# Substitutions in a nanobody against RbcX

The target is the RuBisCO chaperone RbcX from *Thermosynechococcus vestitus*.

Target sequence: MDVKHIAKQTTKTLISYLTYQAVRTVIGQLAETDPPRSLWLHQFTSQESIQDGERYLEALFREQPDLGFRILTVREHLAEMVADYLPEMLRAGIQQANLQQRCQQLERMTQVSEANVENSNLETPE

Starting nanobody: QVQLQESGGGLVQAGGSLRLSCAASGRTSSIKAVGWYRQAPGKEREFVATIINDLLRNYADSVKGRFTISRDNAKNTVYLQMNSLKPEDTAVYYCAAARRDSFAILLGVESAWDYWGQGTQVTVSS

This is the structural model for those sequences.
Amino acid sequence: MDVKHIAKQTTKTLISYLTYQAVRTVIGQLAETDPPRSLWLHQFTSQESIQDGERYLEALFREQPDLGFRILTVREHLAEMVADYLPEMLRAGIQQANLQQRCQQLERMTQVSEANVENSNLETPE
Amino acid sequence: QVQLQESGGGLVQAGGSLRLSCAASGRTSSIKAVGWYRQAPGKEREFVATIINDLLRNYADSVKGRFTISRDNAKNTVYLQMNSLKPEDTAVYYCAAARRDSFAILLGVESAWDYWGQGTQVTVSS
Repeated sequence: MDVKHIAKQTTKTLISYLTYQAVRTVIGQLAETDPPRSLWLHQFTSQESIQDGERYLEALFREQPDLGFRILTVREHLAEMVADYLPEMLRAGIQQANLQQRCQQLERMTQVSEANVENSNLETPE
Repeated sequence: QVQLQESGGGLVQAGGSLRLSCAASGRTSSIKAVGWYRQAPGKEREFVATIINDLLRNYADSVKGRFTISRDNAKNTVYLQMNSLKPEDTAVYYCAAARRDSFAILLGVESAWDYWGQGTQVTVSS
């Protein structure tokens, strides 16, 4: 198992997702304070489409540098929140999932044992 | 409740192109993400592509640069444009939809998808 490769690919995907969430956040904020710019950003993002967050940001900076910087700030904040919680949530999540699997397997084994005891209650002729 | 219907599959020579369609009906306003999966005979179903809110697209490495996912909101239809097809692309292609724009959707986690289509066969001859 290549743990380093898994971590790199997962991080790359997470950065793209957080870029998407940051863009949605800024669109929502602008809808309240500057609706024309909110509509522009939505249309720009639909046309450029986030496939690689970094390439999307390069294109955005060429058109509206202040929005680019704003998205970086929001994205960094989201990443800090994720980094604060993710390690502990992963550990706890695996522990809970494993407990569930162990409980389910023990329940199956108990039901099999009960069935075997019931089947052994045969009368002897005489 | 949402129903998904795939179309556009068929037989094509290697190097050729096909466009798959996934038409959604029912309460389609609740859909946040649409994805494509494929399953070759004797293999596990694998992630192909996803589109989230027309803002974020993601592709499996094996199809990047060859396949393009897009959406026509007026027709409630998502397309998968498949170019430069190879024999290893032969599979049943499934459309899926989700009511949430979660990170699990972007990772291709199958249990995160709420609705599935019946599949359409794509066969690529050498």

Every structure and every change in binding here comes from computation, not measurement.

## Step 1: Leu55Phe

The binder's Leu55, in CDR2, rests against target Tyr20, His42 and Thr45. Would the Leu55Phe variant be expected to bind less well than the starting design? No, comparable binding is predicted, and the start remains the incumbent. The ring also reaches target Arg24 and Ile27, so the site seems to admit extra bulk without rewarding it.

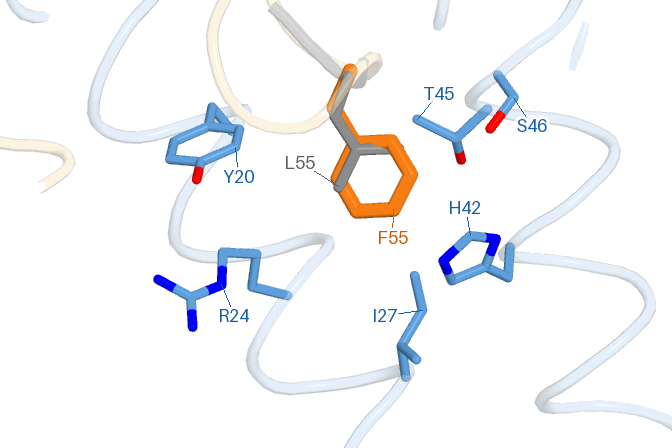
Leu55Phe, with the old side chain gray, the new one orange, and target residues including Tyr20, Arg24 and His42 blue. Here and below, any dashes link polar atoms that lie close in one sampled model; the text follows the consensus of the predictions, so the two can differ.

## Step 2: Leu56Phe

Next in CDR2, Leu56 touches target Tyr20 and Ile50. Does the Leu56Phe variant lose computed affinity? Yes, a large loss is predicted, and the incumbent stands. No reliable bound arrangement emerges, so there are no contacts to explain why.

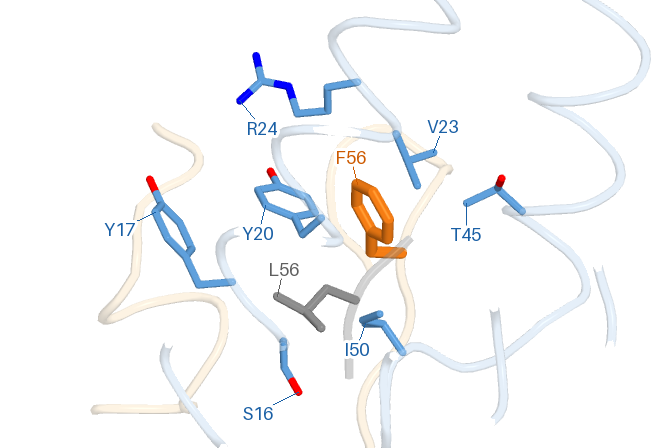
Leu56Phe, with target residues including Tyr17, Tyr20 and Ile50.

## Step 3: Lys32Glu, Ile52Phe, Leu55Ile, Arg100Ser

Lys32 (CDR1) and Arg100 (CDR3) make no lasting target contact. In CDR2, Ile52 and Leu55 both touch target Tyr20. Is it true that these substitutions would leave modelled binding unaffected? Yes, predicted binding is essentially unchanged, and none is kept.

Glu32 forms a salt bridge with target Arg24, and Phe52 stays against Tyr20, but Ile55 loses target His42 and a backbone hydrogen bond to Ile50. Gains and losses may cancel.

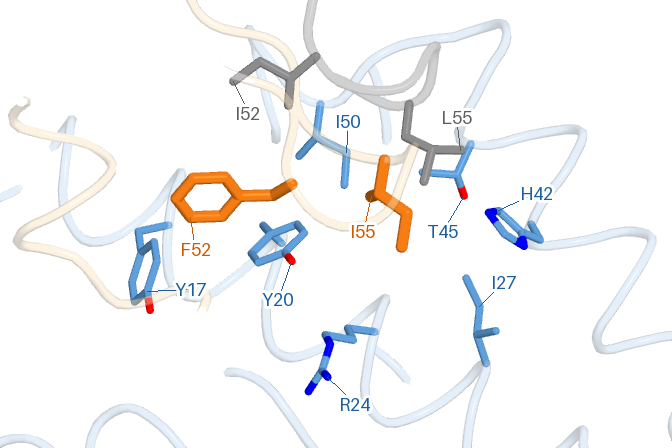
Leu55Ile and Ile52Phe, with target residues including Tyr20, Arg24 and Ile50.

## Step 4: Asn58Tyr

Asn58, in CDR2, has no regular partner on the target. Would the Asn58Tyr variant be a stronger or a weaker candidate for binding? Stronger, the prediction says, and it becomes the incumbent. The tyrosine hydrogen-bonds to target Thr13 and lies against Ser16 and Gln51. Its long, hydroxyl-tipped side chain probably spans a gap that asparagine cannot.

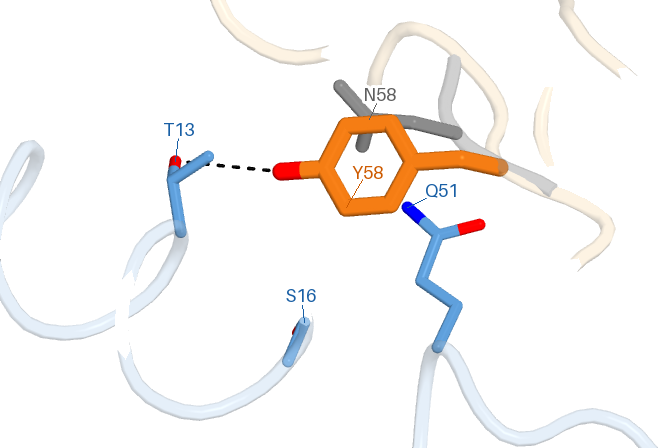
Asn58Tyr, with target Thr13, Ser16 and Gln51.

## Step 5: Leu56Phe

With Tyr58 in the binder, Leu56 still touches target Tyr20 and Ile50. Would the Leu56Phe variant be expected to bind less well than the incumbent? No; better binding is predicted, and Phe56 is carried forward.

The ring keeps those partners and adds target Ser16, Tyr17 and Gln51. Only Tyr58 distinguishes this design from that of step 2, so it may steady an arrangement in which the ring fits.

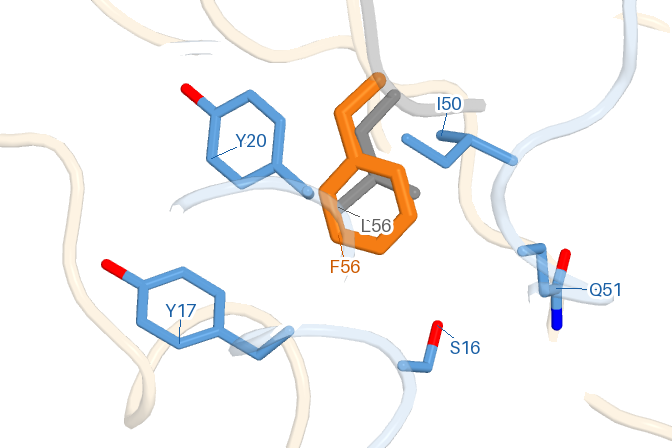
Leu56Phe, with target Ser16, Tyr17, Tyr20, Ile50 and Gln51.

## Step 6: Ile52Phe, Phe56Leu, Ala104Leu, Trp113Tyr

Ile52 now only grazes target Tyr20, Phe56 spans the patch just described, and CDR3's Ala104 and Trp113 lack steady contacts. Does this variant lose affinity in the model? No, predicted affinity is about the same, and the incumbent stays.

Leu56 retreats to target Tyr20 and Ile50, while Phe52 covers target Tyr17 and Tyr20. One ring may make up for the other, though the accompanying substitutions leave that uncertain.

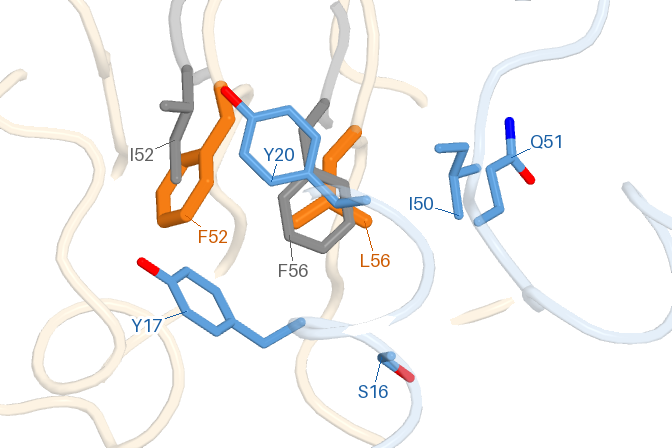
Phe56Leu and Ile52Phe, with target residues including Tyr17, Tyr20 and Ile50.

## Step 7: Phe103Ile

Phe103, in CDR3, lies along a target helix at Thr10, Thr13, Leu14 and Tyr17. Is it true that Phe103Ile would leave computed binding unaffected? No, binding is predicted to drop, so phenylalanine stays. Isoleucine keeps these partners except Thr10, and the binder's Leu106 slips off target Thr13. A broad ring probably covers this helix face better than a smaller, branched chain.

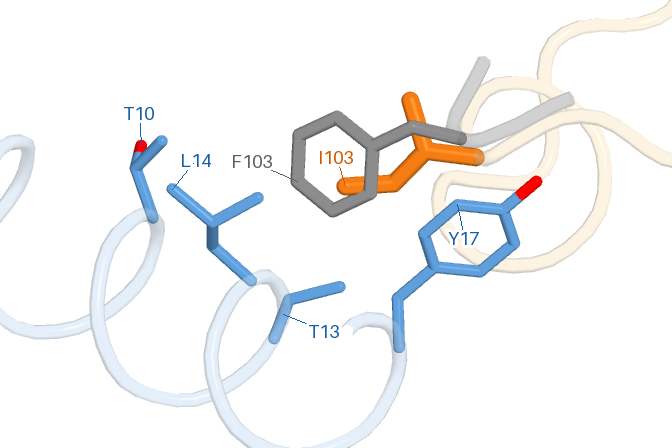
Phe103Ile, with target Thr10, Thr13, Leu14 and Tyr17.

## Step 8: Ile52Phe

Ile52, which brushes target Tyr20, now changes alone. Would the Ile52Phe variant be a stronger or a weaker candidate? Neither; it seems equivalent in the prediction and is not kept. Phe52 settles against target Tyr17 and Tyr20 while the binder's Phe56 leaves Tyr17, which suggests that contact is merely redistributed.

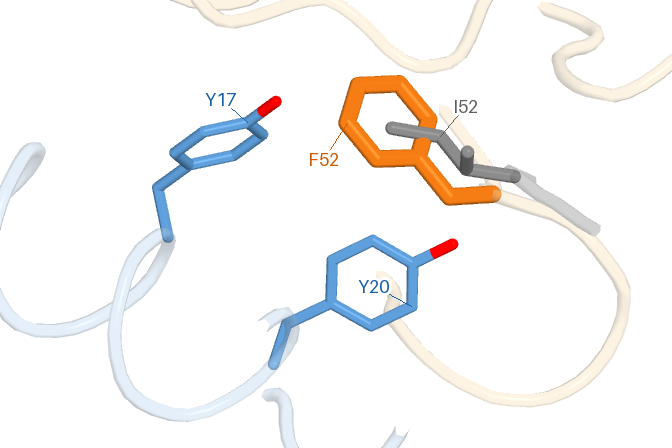
Ile52Phe, with target Tyr17 and Tyr20.

## Step 9: Val34Thr, Asn53Gly, Arg57Pro, Ala104Leu

In CDR2, Asn53 hydrogen-bonds to target Tyr20, and Arg57 to the backbone of target Ser46. Val34 (CDR1) and Ala104 (CDR3) have no regular partners. Would this variant be predicted to bind less well than the incumbent? No, comparable binding is expected, and nothing is carried forward.

Both bonds disappear, and Pro57 only skims target Gln51, but the binder's Asp54 gains a hydrogen bond to target His42. The lost bonds appear dispensable or replaceable.

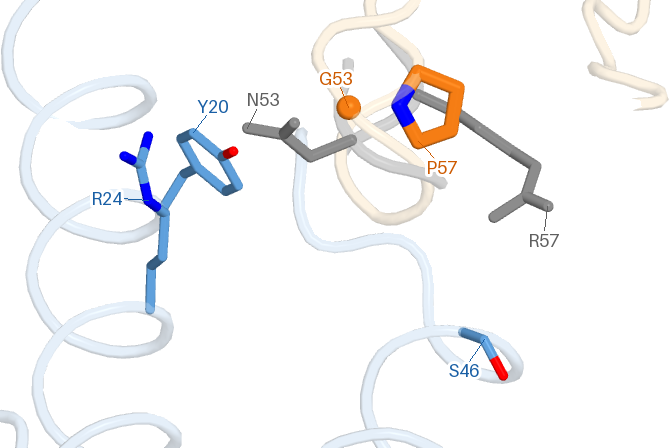
Arg57Pro and Asn53Gly, with target Tyr20, Arg24 and Ser46.

## Step 10: Lys32Tyr

Lys32, in CDR1, has no steady hold on the target. Does the Lys32Tyr variant lose affinity in the model? Yes, predicted affinity falls, and lysine stays. Tyrosine finds no partner either, so direct contacts do not explain the result. The binder's Asp101 stops resting against target Tyr20, hinting at an indirect effect on CDR3.

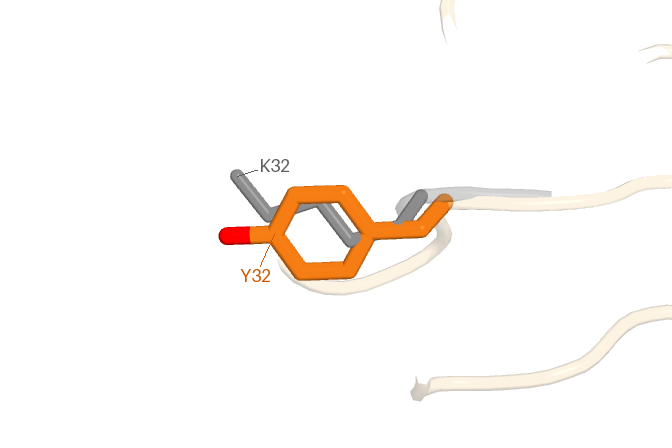
Lys32Tyr, with no target residue near enough to be drawn.

## Step 11: Asn53Val, Phe56Tyr, Leu106Gln, Leu107Ser

Asn53 and Phe56 both engage target Tyr20. In CDR3, Leu106 covers target Thr13 and Tyr17, and Leu107 grazes Thr13. Is it true that these substitutions would leave modelled binding unaffected? No, predicted binding drops sharply, and the incumbent stands.

The nanobody shifts on the target. Val53 loses the hydrogen bond, Tyr56 moves toward target Arg24 and Thr45, and Gln106 trades target Thr13 for Tyr20. Making hydrophobic contacts polar plausibly hurts, but no single substitution can be blamed.

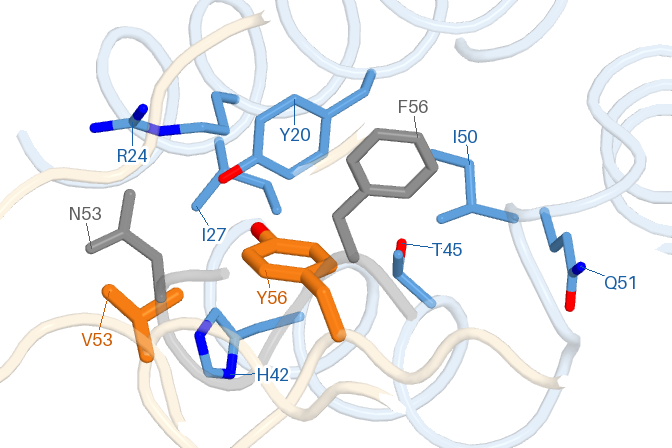
Phe56Tyr and Asn53Val, with target residues including Tyr20, Arg24 and Thr45.

## Step 12: Ile52Leu

Ile52 still sits at the edge of target Tyr20. Would the Ile52Leu variant be a stronger or a weaker candidate? Neither; its computed binding seems equivalent, so isoleucine stays. Leucine meets that tyrosine more fully, but the binder's Phe56 again leaves target Tyr17, perhaps offsetting the gain.

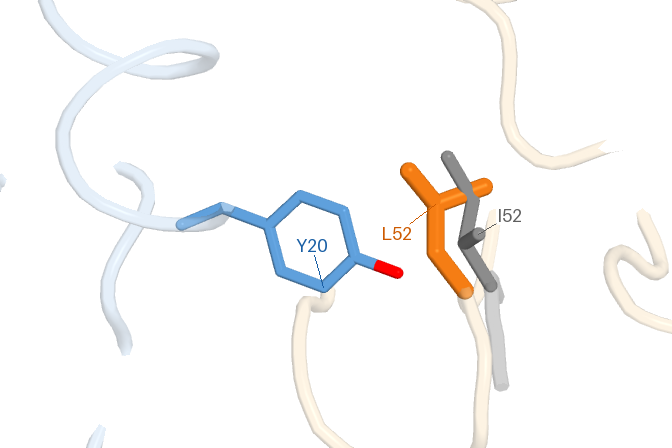
Ile52Leu, with target Tyr20.

## Step 13: Val34Met, Ile52Phe, Ala98Gly, Arg100Asp

Val34 (CDR1), Ala98 and Arg100 (both CDR3) lack lasting contacts, and Ile52 grazes target Tyr20. Would this variant be expected to bind less well than the incumbent? No; better binding is predicted, and all four substitutions are kept.

Of these, only Phe52 steadily touches the target, at Tyr17 and Tyr20, yet alone it is neutral. The contacts therefore leave the gain unexplained. The others may alter loop shape or charge, with or without help from Phe52.

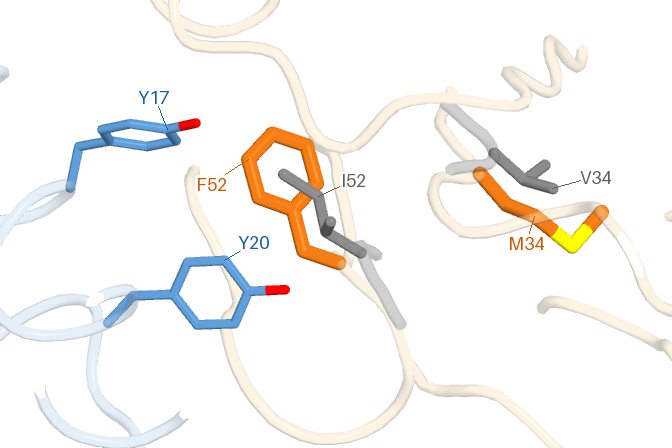
Ile52Phe and Val34Met, with target Tyr17 and Tyr20.

## Step 14: Phe103Ile

In the new incumbent, Phe103 touches target Thr13, Leu14 and Tyr17. Does the Phe103Ile variant lose computed affinity here? Yes, a loss is predicted again, and phenylalanine stays. Ile103 misses target Thr13, supporting the inference that this helix needs the ring's breadth.

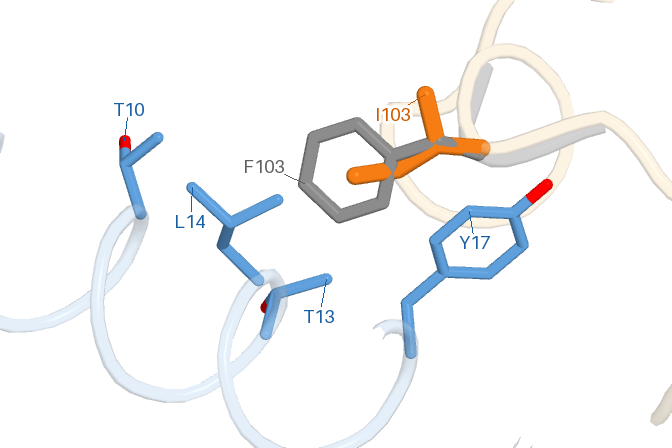
Phe103Ile, with target Thr10, Thr13, Leu14 and Tyr17.

## The final design

The best design comes from step 13. It carries Val34Met, Ile52Phe, Leu56Phe, Asn58Tyr, Ala98Gly and Arg100Asp, and is predicted to bind far better than the start, with moderate confidence in the modelled interface.

Final nanobody: QVQLQESGGGLVQAGGSLRLSCAASGRTSSIKAMGWYRQAPGKEREFVATIFNDLFRYYADSVKGRFTISRDNAKNTVYLQMNSLKPEDTAVYYCAAGRDDSFAILLGVESAWDYWGQGTQVTVSS

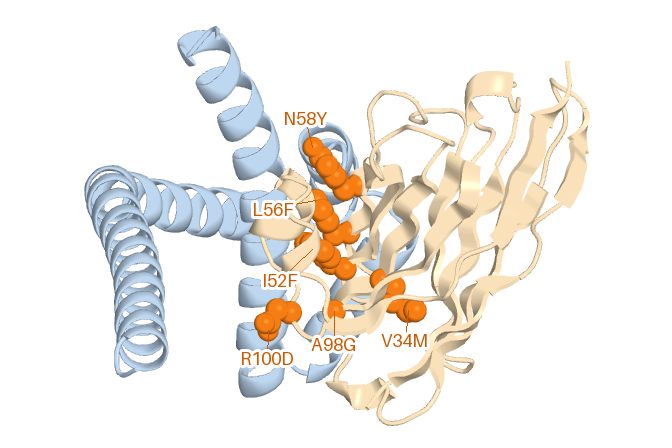
The final complex, with the target pale blue, the binder pale orange, and side chains that differ from the start as orange spheres.

## What does RbcX want from a binder?

The predictions favor aromatic cover for the target helix bearing Thr13, Tyr17 and Tyr20. On the binder, that means tyrosine at 58, phenylalanine at 103, and phenylalanine at 56 once Tyr58 is present. Positions 52 and 55 accept several hydrophobic side chains, with no clear reward for size alone. Leu106 adds hydrophobic contact, and Asp101 hydrogen-bonds to target Tyr17 and Tyr20 and pairs with Arg24, though neither binder position is tested alone.

The predictions disfavor isoleucine at 103, tyrosine at 32, Phe56 alongside the original Asn58, and the combination that makes Leu106 and Leu107 polar while altering positions 53 and 56.